Interviewer: What is the target, and where is the site?

Designer: It is an HK97 gp10 family phage protein from Actinomycetota, possibly just one domain of it. The site spans the N-terminal helix and nearby strands and loops. Every structure and outcome here is a computer prediction, not a measurement.

Interviewer: The target sequence is: MSNERSQREQDARRRLDMVAAAARNESAAAQVLVDEFVAEAKRRGLRPEPLQAVLLNGTRVKSDQEGWYLNSRRTLAIAPDGRFFQLLATGSFLTRFTGVRLHPSPPPIEVGRGGRDGETGDLKDFLARTLDEYSRRQA

The starting binder, a 68-residue minibinder, is: DDDDDDDDDDDMRQILQRILQNYSPEDQIEFAHALSPKQKRQVRRLYKKYGPGNALRRFLQILIELFQ

Predicted starting complex, target first:
């Protein structure tokens, strides 16, 4: 290992600390929106449904969590207690970083499918759409 | 259909967001070094999709610089 690589990684570490602070601020703002969604979902009487983790090959695995799915791929969900879940399991290369267990994570301020058929957009818009979709399905 | 390639990039986006939010800088640097060439291309494509000031975009920029 050379001193140049060590210095580059030290610089990246300092920059990553600043990005982490920005990400925490974004997640704090997103959590307010998630809490408003949960309150409205409860006011409307929207029933949560069992959540499934999704493996990278598309296989669904049962979990012990219930909530409301936020996107068409069913990879994001909110539990009635305000926890945000990323349901995509990383059971291969990334297992040592993310594991295979379903666990809550801070919500992002922007979400989306990322393709021509999907939309990237503010979490607020996805939450509003989700409330309406569950209202129609459970009406 | 082309939706399968977009789904792979969306999966990578969710993984990258999880790494940004839940792991230390040291683990994030190790993660950057562990990416395959295909995954590095996905990171570059995702970087082009985000606007200025987004924390994820800044994270991806740092990863791309570490690819050197």
């Amino acid at each position: 290992m050379s001193n140049e690589r060590s210095q580059r990684e030290q610089d990246a570490r300092r920059r990553l600390d600043m990005v982490a602070a920005a990400a925490r601020n974004e997640s704090a703002a997103a959590q307010v929106l998630v809490d408003e969604f949960v309150a409205e979902a409860k006011r409307r009487g929207l029933r949560p449904e069992p959540l499934q983790a999704v493996l990278l090959n598309g296989t669904r695995v049962k979990s012990d969590q219930e909530g409301w799915y936020l996107n068409s791929r069913r990879t994001l969900a909110i539990a009635p207690d305000g926890r945000f879940f990323q349901l995509l399991a990383t059971g291969s290369f990334l297992t040592r970083f993310t594991g295979v267990r379903l666990h809550p994570s801070p919500p992002p301020i922007e979400v989306g499918r990322g393709g021509r058929d999907g939309e990237t957009g503010d979490l607020k818009d996805f939450l509003a759409r989700t409330l309406d979709e569950y209202s129609r399905r459970q009406a | 259909d082309d939706d399968d390639d977009d789904d792979d990039d969306d999966d990578m986006r969710q993984i990258l967001q999880r790494i940004l939010q839940n792991y230390s800088p040291e683990d994030q640097i190790e993660f950057a070094h562990a990416l395959s060439p295909k995954q590095k291309r996905q990171v570059r494509r995702l970087y082009k999709k985000y606007g200025p000031g987004n924390a994820l975009r800044r994270f991806l920029q740092i990863l791309i610089e570490l690819f050197q």

In the first trial, is the variant with binder substitutions A55P and Q68N predicted to bind less well than the start?

Designer: Yes, weaker binding is predicted. In the binder's fourth helix, A55 rests against target A22 and A23 and makes a backbone hydrogen bond to target E26. Proline stays in contact but, lacking an amide hydrogen, loses that bond, a plausible cost. The terminal N68 only grazes target R8, though its share cannot be separated.

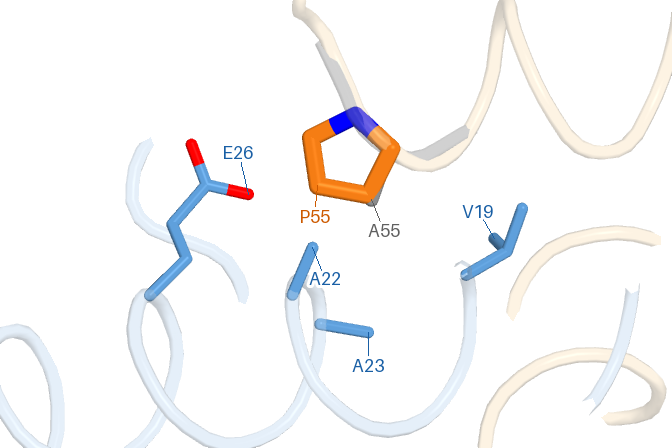
A55P near target A22, A23 and E26, with the old side chain gray, the new one orange and target residues blue. Throughout, dashed lines are the polar contacts of just the one model drawn; the text counts only contacts that most of the models share.

Interviewer: Do Q17R and H33Y together help or hurt?

Designer: They hurt the prediction badly, leaving no reliable placement for the binder. In the start, Q17 in the first helix lies against target P108, and H33 in the second hydrogen-bonds to target E9. Those contacts don't explain so large a drop.

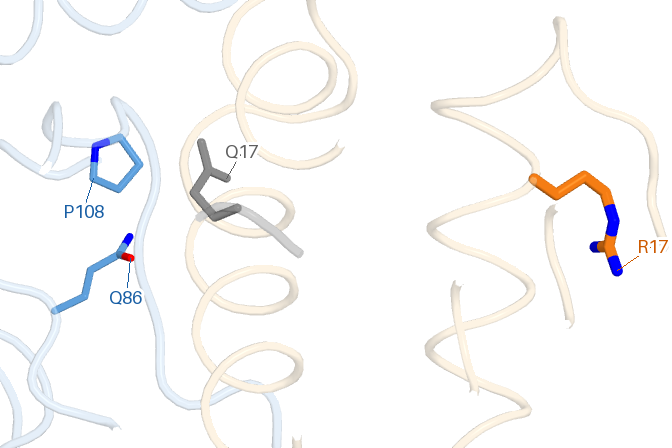
Q17R laid onto the earlier pose, with target Q86 and P108.

Interviewer: Is complex formation favoured or disfavoured by H33Y alone?

Designer: Neither; predicted formation is about unaffected, so the start remains the best design so far. Tyrosine keeps a hydrogen bond to target E9 and adds contact with target R5. That suggests the previous drop involves Q17R, alone or in combination.

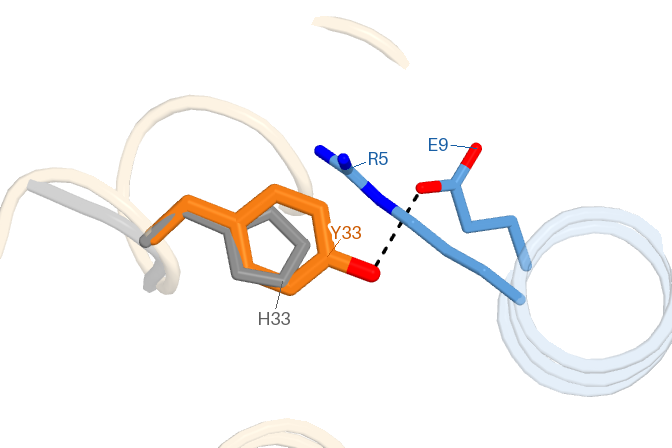
H33Y with target R5 and E9.

Interviewer: Is the variant with R13D and E26D predicted to be a stronger binder?

Designer: No, it is predicted to be far weaker, with no dependable pose. Binder R13, in the first helix, hydrogen-bonds to the backbone of target E110 and touches target V111. Binder E26, in the second, forms a salt bridge with the target's own R13. Aspartate shortens both side chains and reverses the charge at 13, so either could matter.

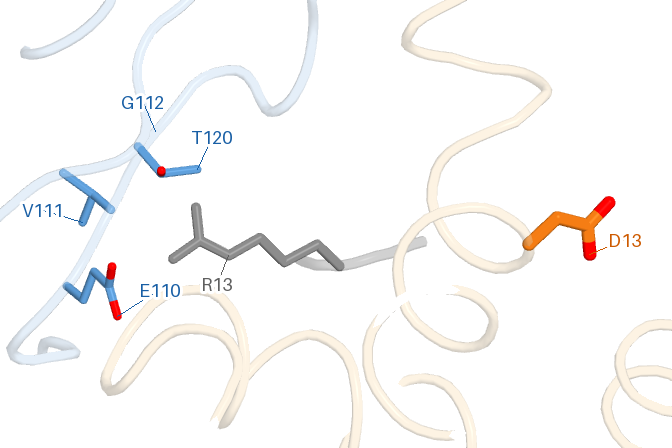
R13D laid onto the earlier pose, with target E110, V111 and G112.

Interviewer: Would R13K be expected to bind less well than the best design so far?

Designer: Yes, weaker binding is expected. Lysine keeps the charge but loses the bond to the target's E110 backbone and the contact with its V111, merely brushing target G112 and R113. I infer that this loop wants arginine's reach and several hydrogen-bond donors, beyond its charge.

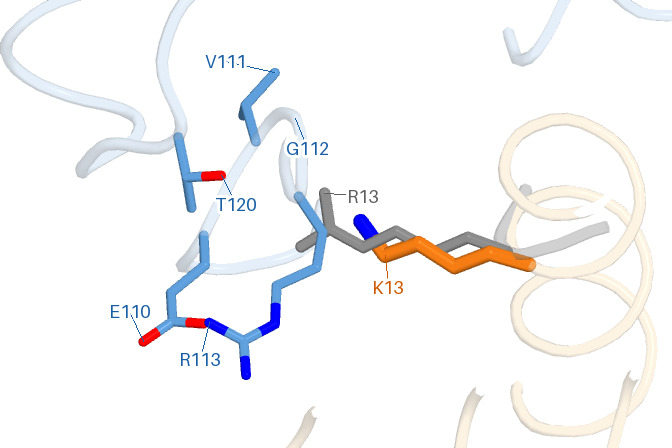
R13K with target E110, V111, G112 and R113.

Interviewer: Does R13D by itself help or hurt?

Designer: It hurts greatly in the model, and the binder finds no trustworthy position. Aspartate cannot donate a hydrogen bond to a backbone carbonyl, and it brings negative charge near target E110. R13D is enough to account for the earlier pair's drop, leaving the effect of E26D unknown.

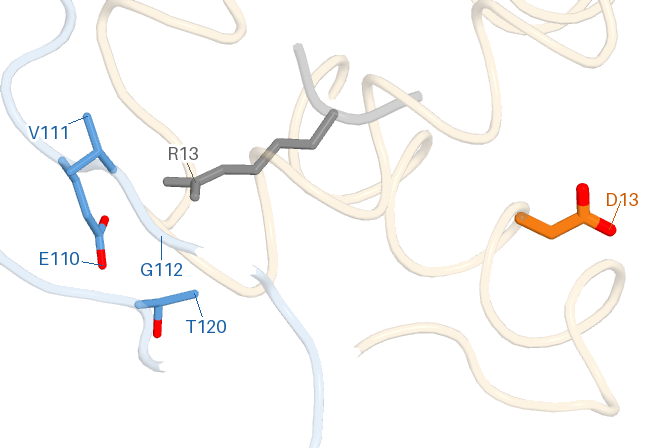
R13D laid onto the earlier pose, with target E110, V111 and T120.

Interviewer: Is complex formation favoured or disfavoured by Q14A with R58M?

Designer: Strongly disfavoured, by prediction, with no settled pose. Q14, in the binder's first helix, hydrogen-bonds to target T75, which an alanine side chain cannot do. R58, in the fourth, lies against target V19; methionine offers a greasy chain but no charge. The blame cannot be divided.

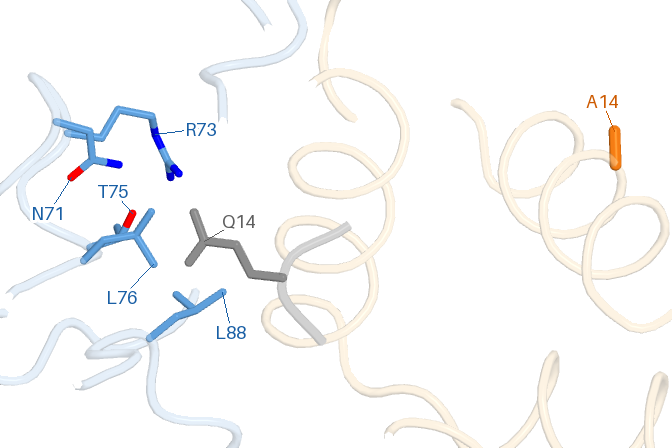
Q14A laid onto the earlier pose, with target R73, T75 and L88.

Interviewer: Is combining R13V and I62F expected to give a stronger binder?

Designer: No, a far weaker one is predicted, without a credible placement. Valine removes the hydrogen-bonding group of binder R13. Binder I62 nestles among A12, R15 and L16 on the target helix, where phenylalanine might be too bulky. Given the other results at 13, though, valine alone could be responsible.

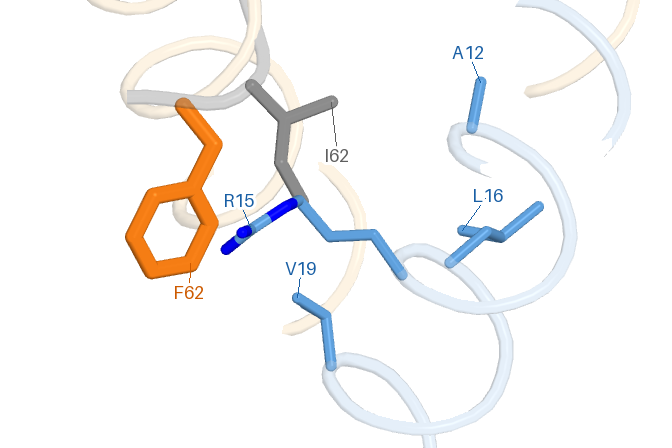
I62F with target A12, R15, L16 and V19.

Interviewer: Would the N22L and A34L variant be expected to bind less well?

Designer: No, comparable binding is predicted, and neither substitution is kept. Both positions, in the binder's first and second helices, start with marginal contact. L22 now leans on target P106 and L34 on target F97, but contacts elsewhere, including binder R18 against target Q86, fall away, perhaps cancelling the gain.

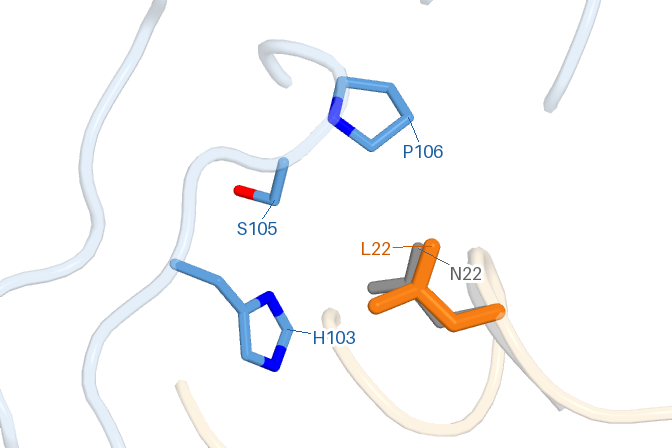
N22L with target H103, S105 and P106.

Interviewer: Do Q21H and G51S help or hurt?

Designer: They help, according to the prediction, and this becomes the best design so far. In the first helix, H21 gives up glutamine's hydrogen bonds to target S27 and P106, but still rests on P106 and also meets target A23. In a binder loop, G51 has no lasting contact, whereas S51 hydrogen-bonds to target E110 through backbone and side chain. A small hydroxyl suits a carboxylate, though neither substitution is tested alone.

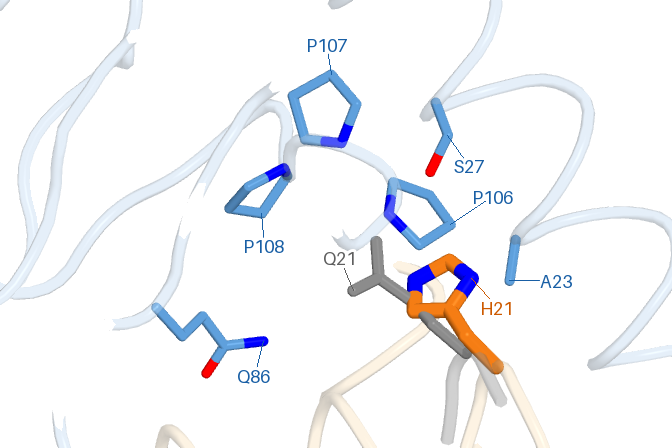
Q21H with target A23, S27 and P106.

Interviewer: Is complex formation favoured or disfavoured when I15Y and A55R are added?

Designer: Heavily disfavoured in the model, which cannot place the binder with confidence. I15, in the first helix, touches target T90 and L94, while A55 sits close against target A22 and A23. Both replacements are larger and more polar, so crowding at either spot is plausible.

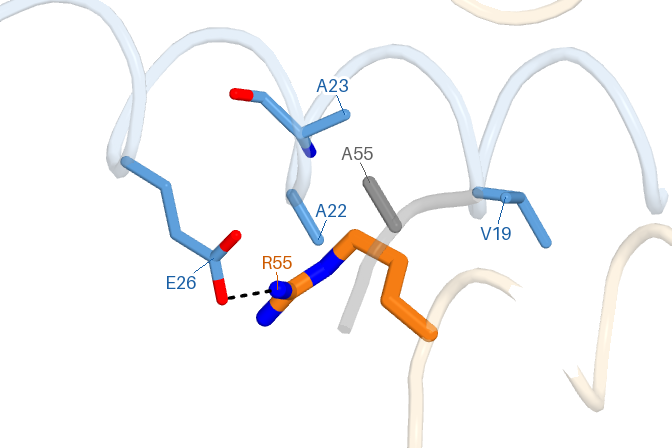
A55R with target V19, A22, A23 and E26.

Interviewer: Is the I19E variant predicted to be a stronger binder?

Designer: Yes, it is predicted to be stronger, and I19E is carried forward. By now I19, in the first helix, only skims target F97 and T98, and glutamate has no persistent partner. Binder Y50 gains contact with target G112, while binder R13 and K49 lose some loop contacts. The contacts don't explain this improvement.

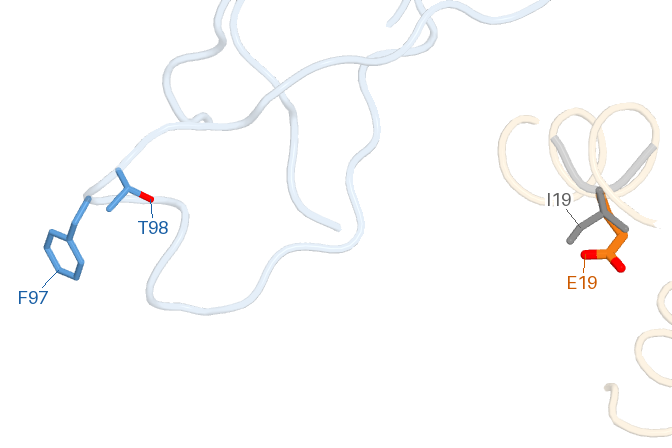
I19E with target F97 and T98.

Interviewer: On this background, would Q17R with H33Y be expected to bind less well than the best design so far?

Designer: No; better binding is predicted, and both are kept. Where Q17 hardly reaches target Q86 and P108, arginine lies along both and hydrogen-bonds to the target's P106 backbone. Y33 loses histidine's bond to target R5 but bonds to and rests against target E9. Binder Y23 also gains contact with target A20 and R24. This pair fares far worse on the start, so its effect appears to depend on the intervening substitutions.

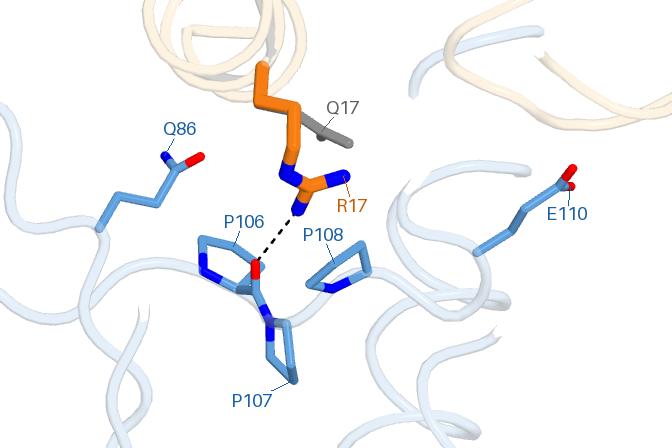
Q17R with target Q86, P106 and P108.

Interviewer: Do D10Q and R58H help or hurt?

Designer: They hurt severely in the prediction, and no reliable pose emerges. Binder D10, in the first helix, forms a salt bridge with target R73 but sits near the like-charged target E119. Glutamine would remove both attraction and repulsion. Histidine may not reproduce the contact of binder R58 with target V19. Either could be the cause.

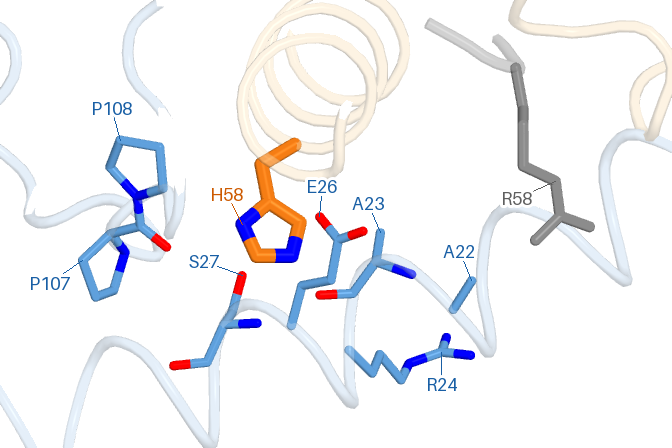
R58H laid onto the earlier pose, with target A22, A23 and E26.

Interviewer: Is complex formation favoured or disfavoured by R18F?

Designer: Predicted formation is strongly disfavoured. R18, in the first helix, hydrogen-bonds to the backbone of target Q86 and L88, which a phenyl ring cannot do. The binder shifts, setting F18 against target L76, F84, Q86, S105 and P108, and binder D7 loses its salt bridge to target R73. The new contacts apparently cannot replace those polar anchors.

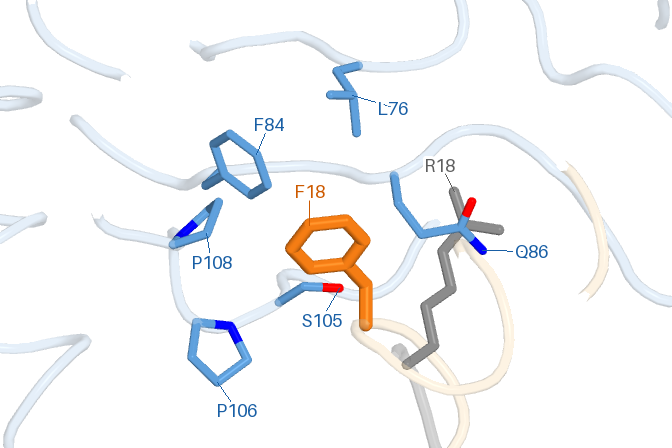
R18F with the old binder laid onto the new pose, showing target L76, F84, Q86 and P108.

Interviewer: Is the variant with E65Q and L66A predicted to be a stronger binder?

Designer: No, much weaker binding is expected, with no dependable placement. In the binder's fourth helix, E65 forms a salt bridge with target R15 and L66 covers target A12. The pair removes a charge and trims a hydrophobic contact; their separate costs are unknown.

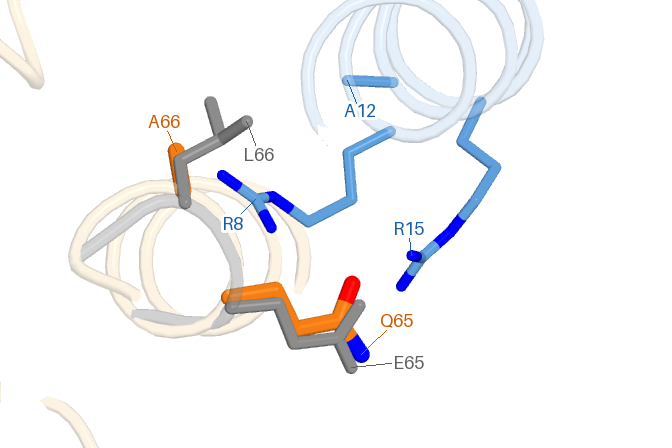
E65Q and L66A laid onto the earlier pose, with target R8, A12 and R15.

Interviewer: Would the I15H and F59L variant be expected to bind less well?

Designer: Yes, far weaker binding is predicted, and the pose is left uncertain. Binder I15 now touches target L88, and F59, in the fourth helix, meets target L16. Histidine is more polar than isoleucine and leucine smaller than phenylalanine, so either hydrophobic contact might suffer.

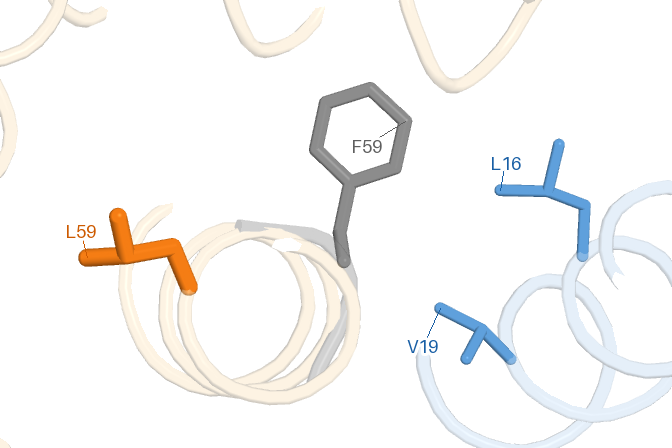
F59L laid onto the earlier pose, with target L16 and V19.

Interviewer: Does R17S help or hurt?

Designer: Neither, as far as the prediction shows, so R17 stays. Serine loses the contact with target P108 and the bond to target P106, and scarcely reaches target Q86. Meanwhile binder D6 picks up target R116, and binder H21 regains target A23. Arginine's contacts here seem dispensable, a caution against crediting it alone for the earlier gain.

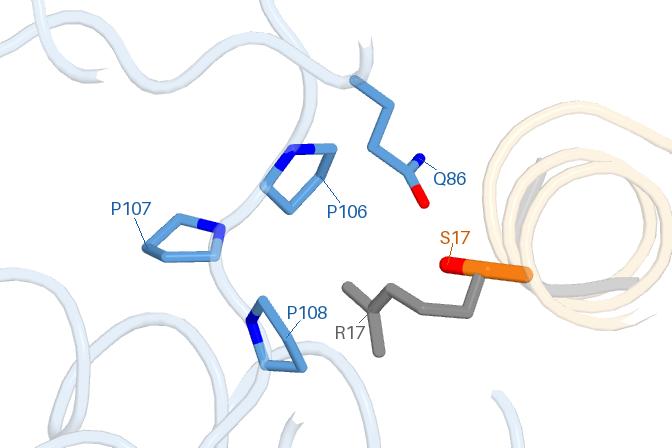
R17S with target Q86, P106 and P108.

Interviewer: Is complex formation favoured or disfavoured by D11M with L66K?

Designer: Sharply disfavoured in the model, with no convincing pose. Binder D11, in the first helix, forms a salt bridge with target R73 and touches target L88; methionine cannot keep that bridge. K66 replaces the leucine on target A12 with a positive charge, facing a helix rich in arginine. Both are plausible costs, and neither is isolated.

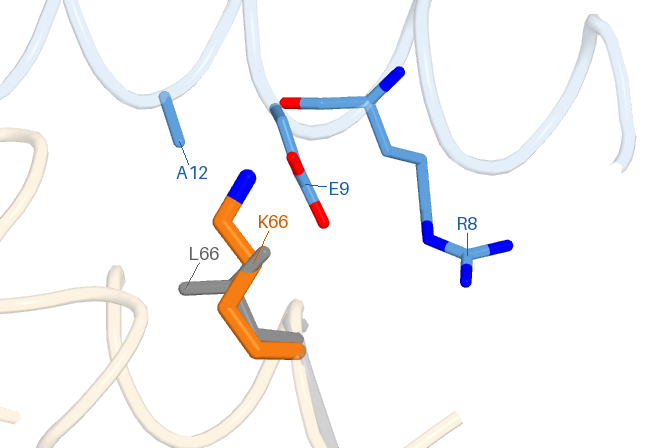
L66K laid onto the earlier pose, with target R8, E9 and A12.

Interviewer: Which design is best overall?

Designer: The one carrying Q17R, I19E, Q21H, H33Y and G51S. It has a confidently modelled interface and is predicted to bind far better than the start.

Its sequence is: DDDDDDDDDDDMRQILRRELHNYSPEDQIEFAYALSPKQKRQVRRLYKKYSPGNALRRFLQILIELFQ

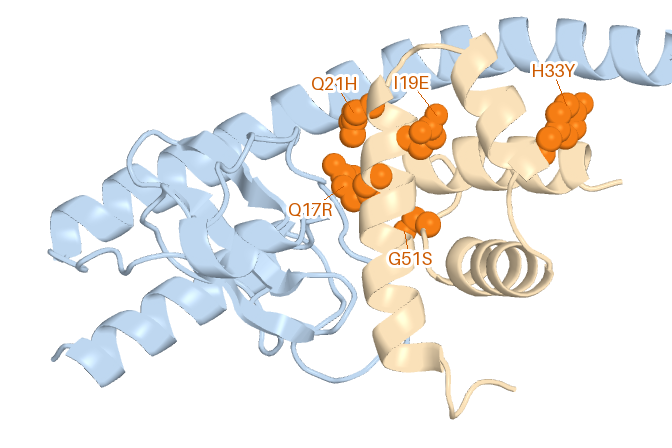
The whole final complex, target pale blue and binder pale orange, with side chains that differ from the start as orange spheres.

Interviewer: So what does this target want from a binder?

Designer: The predictions most clearly favour arginine at binder positions 13 and 18, hydrogen-bonding to the target's backbone: in the final model, R13 to V111 and E119, and R18 to Q86 and L88. Lysine or aspartate at 13 and phenylalanine at 18 are to be avoided.

The evidence for the other anchors comes from paired substitutions and modelled contacts, so it is less certain. It favours acidic residues at binder 7, 10 and 11 around target R73, and glutamates at 26 and 65 facing target R13 and R15. Glutamine at 14 and serine at 51 supply hydrogen bonds to target T75 and E110. Hydrophobic binder residues I29, F59, I62 and L66 cover target A12 and L16, while binder I15 meets target L88 and binder R58 meets target V19. A small alanine at 55 fits against the target helix, with proline and arginine both doubtful there.

Binder positions 17, 22, 33 and 34 look more tolerant, depending on background, and 19 does better as glutamate despite having no steady partner. The predictions favour keeping the polar anchors and the close hydrophobic fit, and not trading either for extra contact elsewhere.